Q: What is the target, and where does the binder sit on it?

A: The target is a TNase-like domain-containing protein. The binder, a nanobody, sits against a helix and the neighbouring loops. All structures and binding outcomes here are computed predictions, not measurements.

Q: Here is the target sequence: MYKYKAKAGKIIDGDTIDVVVDVGFKITVSQRIRLAGINTPETFRRKKNSEEYKRGIAAKNYLKKRLAENKNEITLETAKDPDLYGRYLGTIIVKDSNISLNDELLKKGHATVYKK

And here is the starting nanobody: QVQLQESGGGLVQPGGSLRLSCAASGFTLSNYGMSWVRQAPGEGREWVSGIIGGLGLIDYADSVKGRFTIARDNVKNTLYLLMDSLKSDDTAVYYCAKNLFSSGSSPYGIPDSWGQGTQVTVSS

The two are predicted to dock like this:
Amino acid sequence: MYKYKAKAGKIIDGDTIDVVVDVGFKITVSQRIRLAGINTPETFRRKKNSEEYKRGIAAKNYLKKRLAENKNEITLETAKDPDLYGRYLGTIIVKDSNISLNDELLKKGHATVYKK
Amino acid sequence: QVQLQESGGGLVQPGGSLRLSCAASGFTLSNYGMSWVRQAPGEGREWVSGIIGGLGLIDYADSVKGRFTIARDNVKNTLYLLMDSLKSDDTAVYYCAKNLFSSGSSPYGIPDSWGQGTQVTVSS
């Protein structure tokens, strides 16, 4: 497990964000991160008045709010290699919380548990 | 071999109480994060409550806080969920889960083992 300081950028949906990762030596790397261990409701190709879309937007907005409250500054914990689907999985931690944003989404009912 | 066996589900009226049990074998329960997760028909698996290993730090989903209590008995290697003030939307299959990471685990964790589940039905 690798641990980095990073800055969140574009929020794709409730479980996927773009980050700029500080890898030391004044070097940064841009990466798309999938939040490990959770799923949020799908918004892509969904009717905007559906319950699934509304719940997905709520999850995305929660994540956006929490990141903004922390100046988009995160600690990123990630594996060395991508998962079986070519995604880099990560756990995102913000300064004002003792639990990850992954865990906040579960606790607030925005996300469900992902089982392999 | 890791095994988790849930029991204690059943039919109960709104406002009622149940105690769920999860007997664990093949590992020491207190060394891992453990959680209860529930799944209603047609829904995703909702995290309900968890407890981390060692220190026993506990948390609950907002939807059950104040009504449910997670506990463990390290001598019997058993996890419990005490459910009070049950509502119809608590109807689900309840699963006990062992989290993937042993140390530094949060009560929310990434599950690596699940039991078969026990049905809880709350109906008037």

How do they meet?

A: Numbering runs sequentially along each chain, not by an antibody scheme. The nanobody's framework residues V37, R45, W47 and W114 cover target L106, K107, V113 and K115. Its D59 and D62 pair with target K107 and K108, while its CDR3 loop reaches target G37, I99 and D103. This design is the first incumbent, meaning the best so far, and each step starts from the incumbent.

Q: The first step combines D59Q and Y108W. D59, in CDR2, forms a salt bridge with target K107, and Y108, in CDR3, rests against target I99 and D103. What is the expected effect on binding?

A: The pair is expected to diminish binding greatly. No reliable bound arrangement emerges, and this step cannot separate the two substitutions.

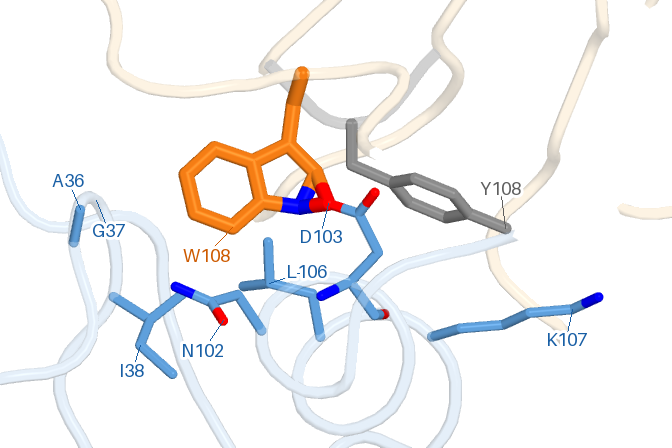
Y108W near target D103, L106 and K107, with the old side chain gray, the new one orange and target residues blue. Here and below, any dashes link polar atoms that lie close in one sampled model; the text follows the consensus of the predictions, so the two can differ.

Q: S106, in CDR3, hydrogen-bonds to target D103. Is S106D better, worse or the same as the incumbent?

A: Far worse, by prediction, with no dependable pose. A carboxylate beside target D103 probably turns a hydrogen bond into charge repulsion.

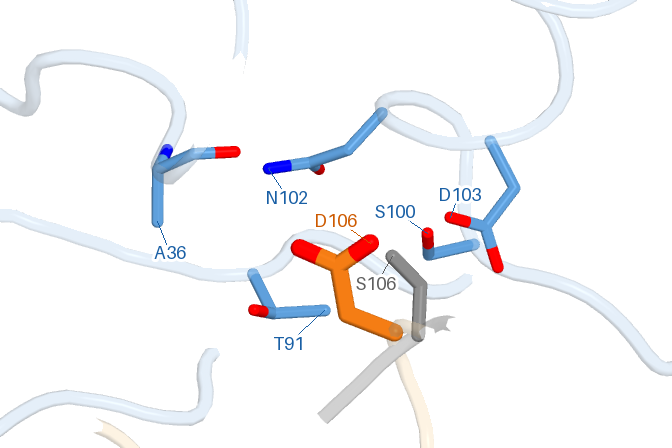
S106D near target T91, N102 and D103, with the old binder overlaid on the new pose.

Q: Y108R replaces the ring lying against target I99 and D103. How is the thermodynamic favourability of binding affected?

A: It is predicted to drop sharply, and the nanobody's placement becomes uncertain. Arginine could in principle pair with target D103, but it probably replaces the ring's packing poorly.

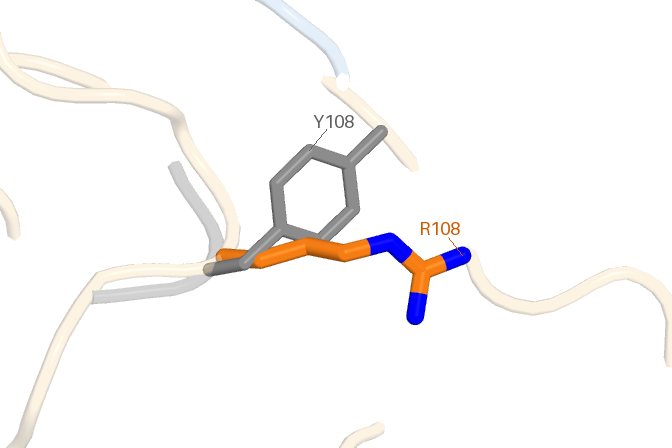
Y108R, with the old binder overlaid on the new pose and no target residue close enough to draw.

Q: G109, in CDR3, only grazes target D103. Where does G109K land relative to the incumbent?

A: Below it in predicted binding. There is no trustworthy pose to explain why, though a long, charged side chain may be hard to accommodate here.

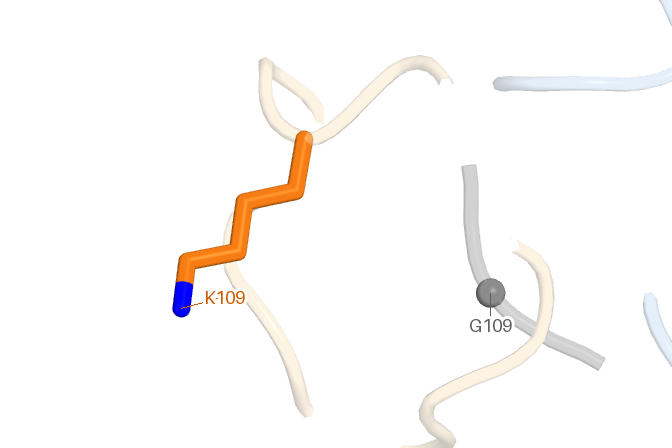
G109K, with the old binder overlaid on the new pose and no target residue within drawing range.

Q: What would you expect D59Q alone to do to binding strength, given the aspartate's salt bridge with target K107?

A: Probably weaken it greatly, and no clear binding mode remains. Glutamine is polar but neutral, which suggests that the negative charge matters. This substitution could by itself account for the first step's loss.

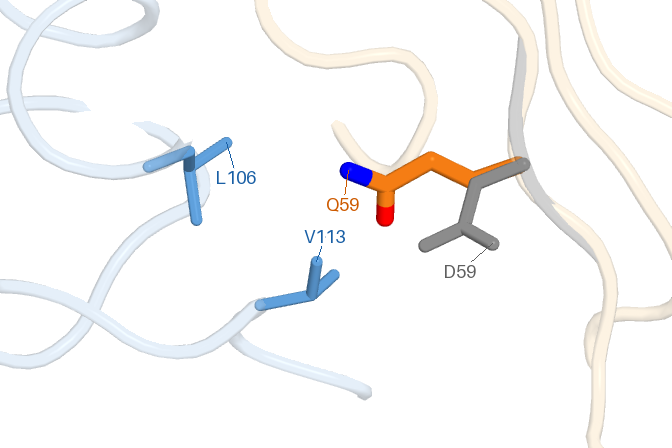
D59Q near target L106 and V113, with the old binder overlaid on the new pose.

Q: Y108S shrinks the side chain that meets target I99 and D103. What effect is expected?

A: It is expected to diminish binding, leaving the pose unresolved. Serine offers a hydroxyl too, so the missing ingredient is probably tyrosine's bulk and reach.

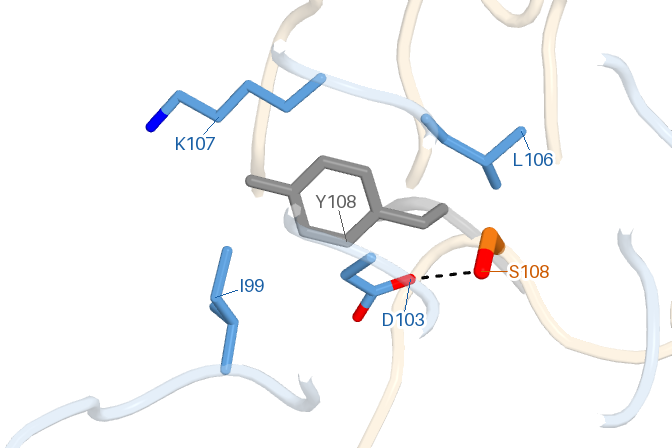
Y108S near target I99, D103, L106 and K107.

Q: I110, in CDR3, sits against target G37. Is I110L better, worse or the same?

A: Better in the predictions, so it becomes the incumbent. Leucine meets the same target G37, and the contacts do not explain the gain. Moving the branch point away from the backbone may ease the fit.

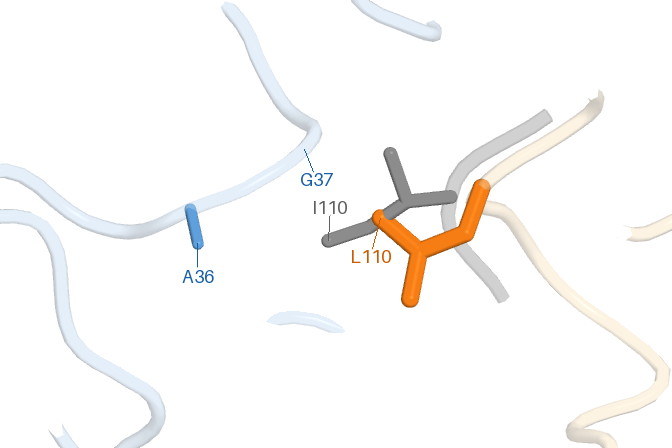
I110L beside target A36 and G37.

Q: Y108L comes with G109H. Y108 lies against target I99 and D103, and G109 now brushes target L106. What happens to the favourability of binding?

A: It is predicted to stay about the same, so the incumbent stands. L108 keeps contact with target D103 but loses I99. H109 nestles against target A36, G37, T91 and N102, and hydrogen-bonds to T91 and D103. Those gains may offset the lost tyrosine, though neither substitution is isolated.

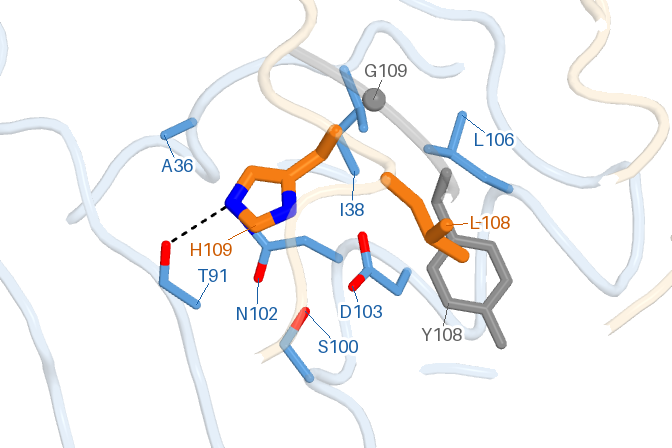
G109H and Y108L near target A36, T91, N102 and D103.

Q: With L110 in place, Y108R again replaces the tyrosine touching target I99 and D103. Where does this variant land?

A: Far below the incumbent in predicted binding, with no settled pose. L110 apparently does not compensate for putting a flexible, charged side chain in the ring's place.

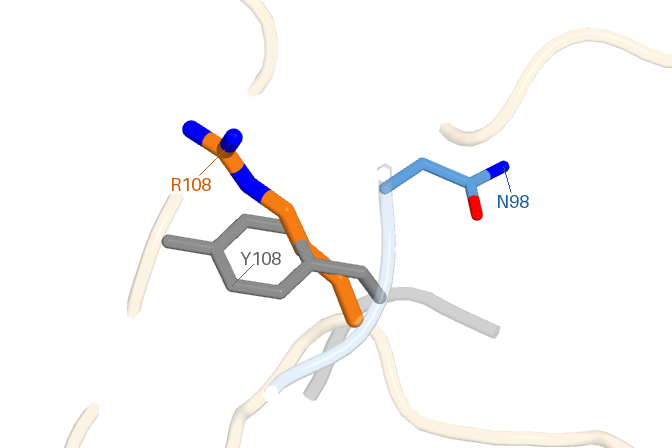
Y108R near target N98, with the old binder overlaid on the new pose.

Q: S106R and G109N alter residues that lightly touch target D103 and L106, respectively. What would you expect for binding strength?

A: Probably a large weakening. The complex is too uncertain to read contacts from. Larger side chains may crowd the loop, but either substitution could be responsible.

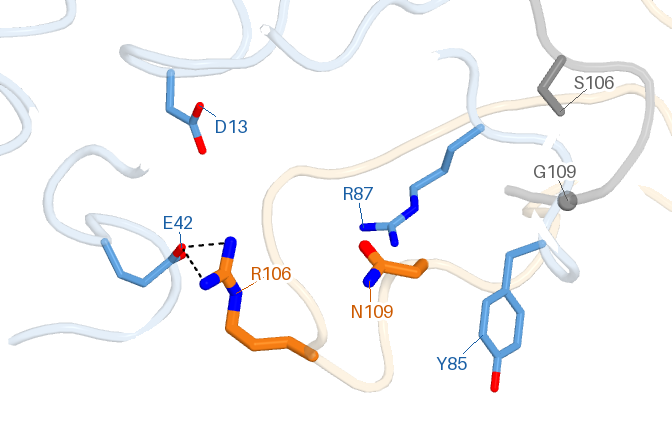
S106R and G109N near target D13, E42, Y85 and R87, with the old binder overlaid on the new pose.

Q: D59W and S106Y put aromatic rings where D59 pairs with target K107 and S106 skims target D103. What is the expected effect?

A: Binding is expected to diminish greatly, and no convincing pose appears. Losing the salt bridge is a plausible cause, as with D59Q, although S106Y may contribute.

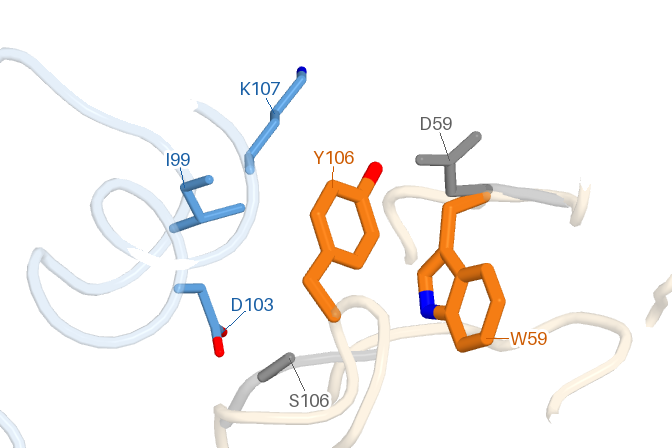
S106Y and D59W near target I99, D103 and K107, with the old binder overlaid on the new pose.

Q: S106N and Y108V change the light contact with target D103 and the ring against target I99 and D103. Better, worse or the same?

A: Far worse, as modelled, with the placement in doubt. Valine may be too short to stand in for tyrosine, but its share of the loss is unknown.

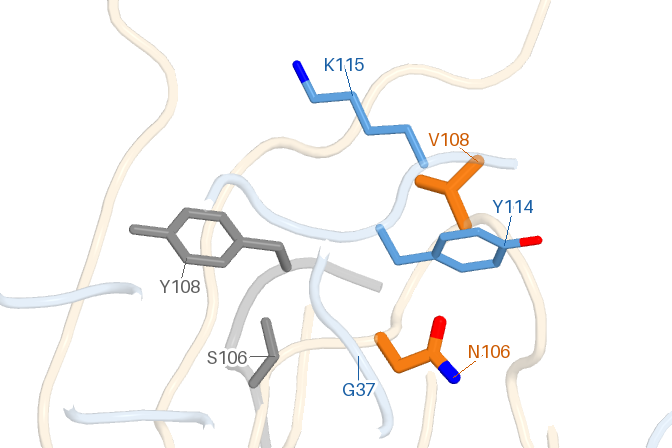
Y108V and S106N near target G37, Y114 and K115, with the old binder overlaid on the new pose.

Q: Y108V is now paired with L110F. The old residues meet target I99 and D103, and target G37, respectively. How does the favourability of binding respond?

A: It goes down in the prediction, and no contacts can be trusted. Too little bulk at binder position 108 or too much at 110 could explain it.

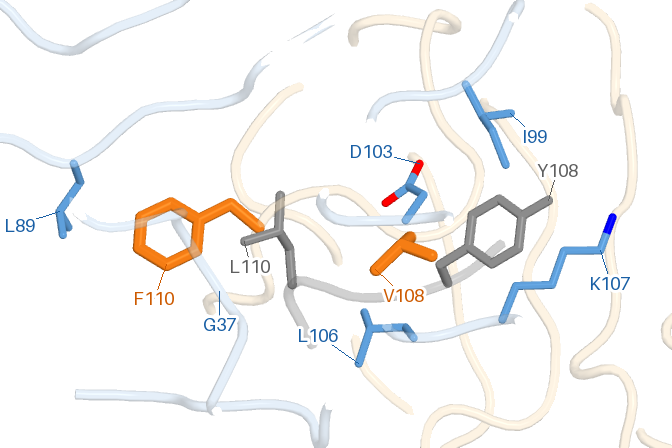
Y108V and L110F near target G37, I99 and D103.

Q: I58T changes a CDR2 residue with no lasting target contact, and Y108G removes the side chain against target I99 and D103. Where does the pair land?

A: Far below the incumbent, by prediction, without a well-defined pose. Lost tyrosine packing would fit the earlier steps, though I58T might also disturb CDR2.

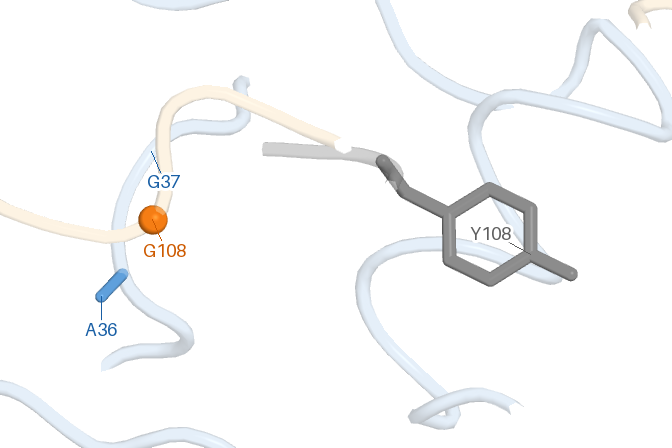
Y108G near target A36 and G37, with the old binder overlaid on the new pose.

Q: P107F and P111L replace two CDR3 prolines. P107 has no consistent target contact, and P111 rests on target V113. What would you expect them to do to binding strength?

A: Probably strengthen it greatly, and both join I110L in the incumbent. The backbone of F107 hydrogen-bonds to target D103, while L111 only grazes target V113. Binder S105 gains a hydrogen bond to target E77 and contact with I93, and binder S106 meets target T91. The positive charges of binder R45 and target K115 are also no longer close. Proline restricts the backbone and lacks an amide hydrogen, so the loop may now settle more snugly, but neither substitution can be credited alone.

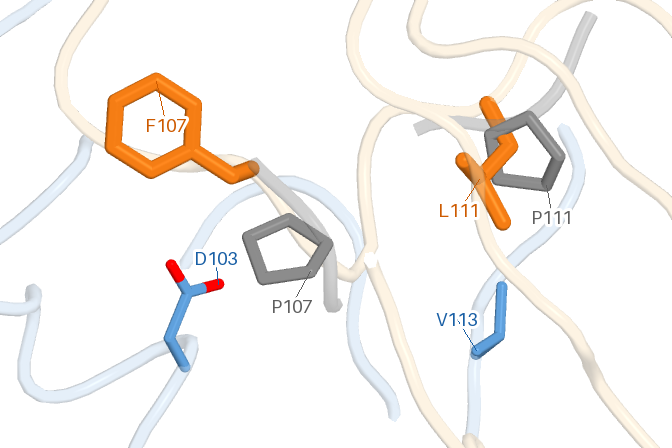
P111L and P107F near target D103 and V113.

Q: S105F replaces the CDR3 serine that now hydrogen-bonds to target E77 and touches I93. What effect is expected?

A: Essentially none is expected, so the serine stays. F105 lies against target I93, N98 and I99 without the bond to E77. Binder F107 takes over from S106 at target T91 and loses its backbone bond to D103. Added packing may balance the lost hydrogen bonds.

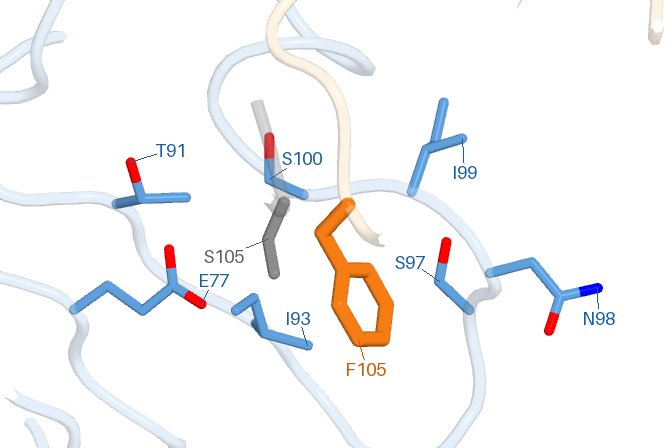
S105F near target E77, I93, N98 and I99.

Q: L110 now rests against target A36. Is L110W better, worse or the same?

A: Worse in predicted binding. Tryptophan keeps target A36 and also reaches M1, so lost contacts are not the explanation. Its large, rigid ring may fit this loop less well than leucine does.

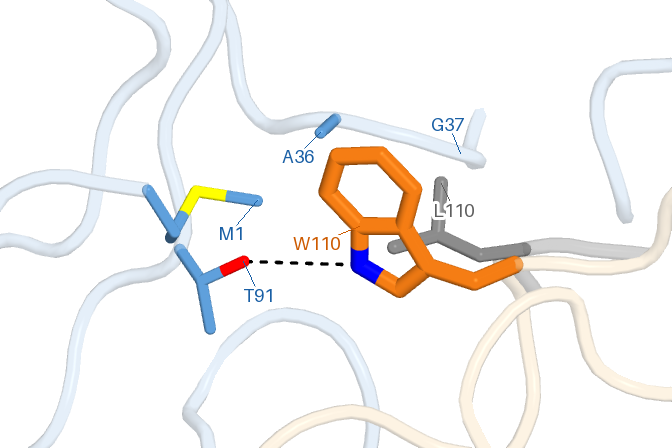
L110W near target M1, A36, G37 and T91.

Q: S105N comes with F107N. S105 meets target E77 and I93, and the backbone of F107 bonds to target D103. How is the favourability of binding affected?

A: It is computed to fall steeply, with no credible pose. Asparagine could make the same backbone bond, so a change in loop shape is a possible cause, from either substitution or both.

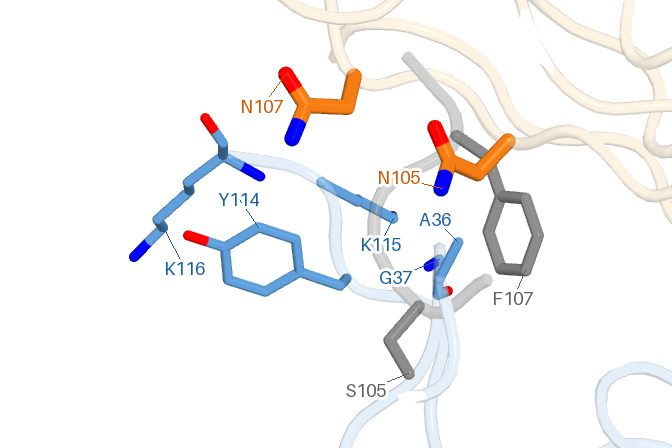
S105N and F107N near target A36, G37, Y114 and K115, with the old binder overlaid on the new pose.

Q: D59Y replaces the aspartate paired with target K107. Where does it land relative to the incumbent?

A: Below it, as predicted. Y59 lies against target I99 instead, and binder S106 loses target T91. Binder D62 picks up a salt bridge with target K107, binder K65 no longer sits close to that lysine, and binder F101 reaches target M1. These adjustments may soften the loss of D59's charge without making up for it.

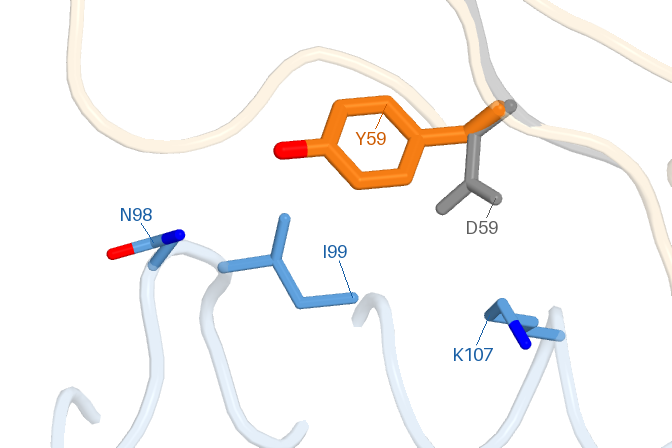
D59Y near target N98, I99 and K107.

Q: Which design comes out best overall?

A: The one carrying P107F, I110L and P111L. It is predicted to bind far better than the start, with a confidently modelled interface. Its sequence is: QVQLQESGGGLVQPGGSLRLSCAASGFTLSNYGMSWVRQAPGEGREWVSGIIGGLGLIDYADSVKGRFTIARDNVKNTLYLLMDSLKSDDTAVYYCAKNLFSSGSSFYGLLDSWGQGTQVTVSS

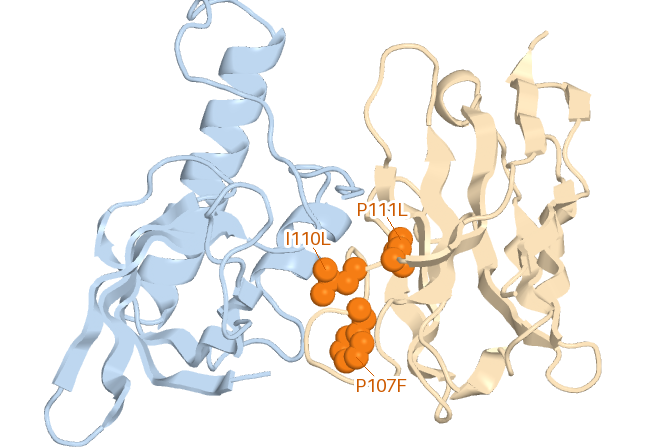
The whole final complex, with the target pale blue, the binder pale orange and side chains that differ from the start as orange spheres.

Q: What does this target want from a binder?

A: The predictions favour acidic side chains facing target K107 and K108. The evidence is clearest for binder D59, since D62 is never varied. The other framework contacts are also untested: V37 and W114 cover target V113, W47 covers target L106 and K107, and R45 bonds backbone to backbone with target V113.

In CDR3, they favour tyrosine at 108 against target I99 and D103, a small hydrogen-bonding serine at 106, and leucine at 110 beside target A36. Phenylalanine at 107 and leucine at 111 are favoured as a pair over prolines. Position 105 accepts serine or phenylalanine, and leucine at 108 is tolerated alongside histidine at 109.

They argue against removing the binder's charge at 59, placing an acid at 106, using arginine or a small residue at 108, or putting lysine at 109 or tryptophan at 110. Extra contacts alone do not ensure better predicted binding.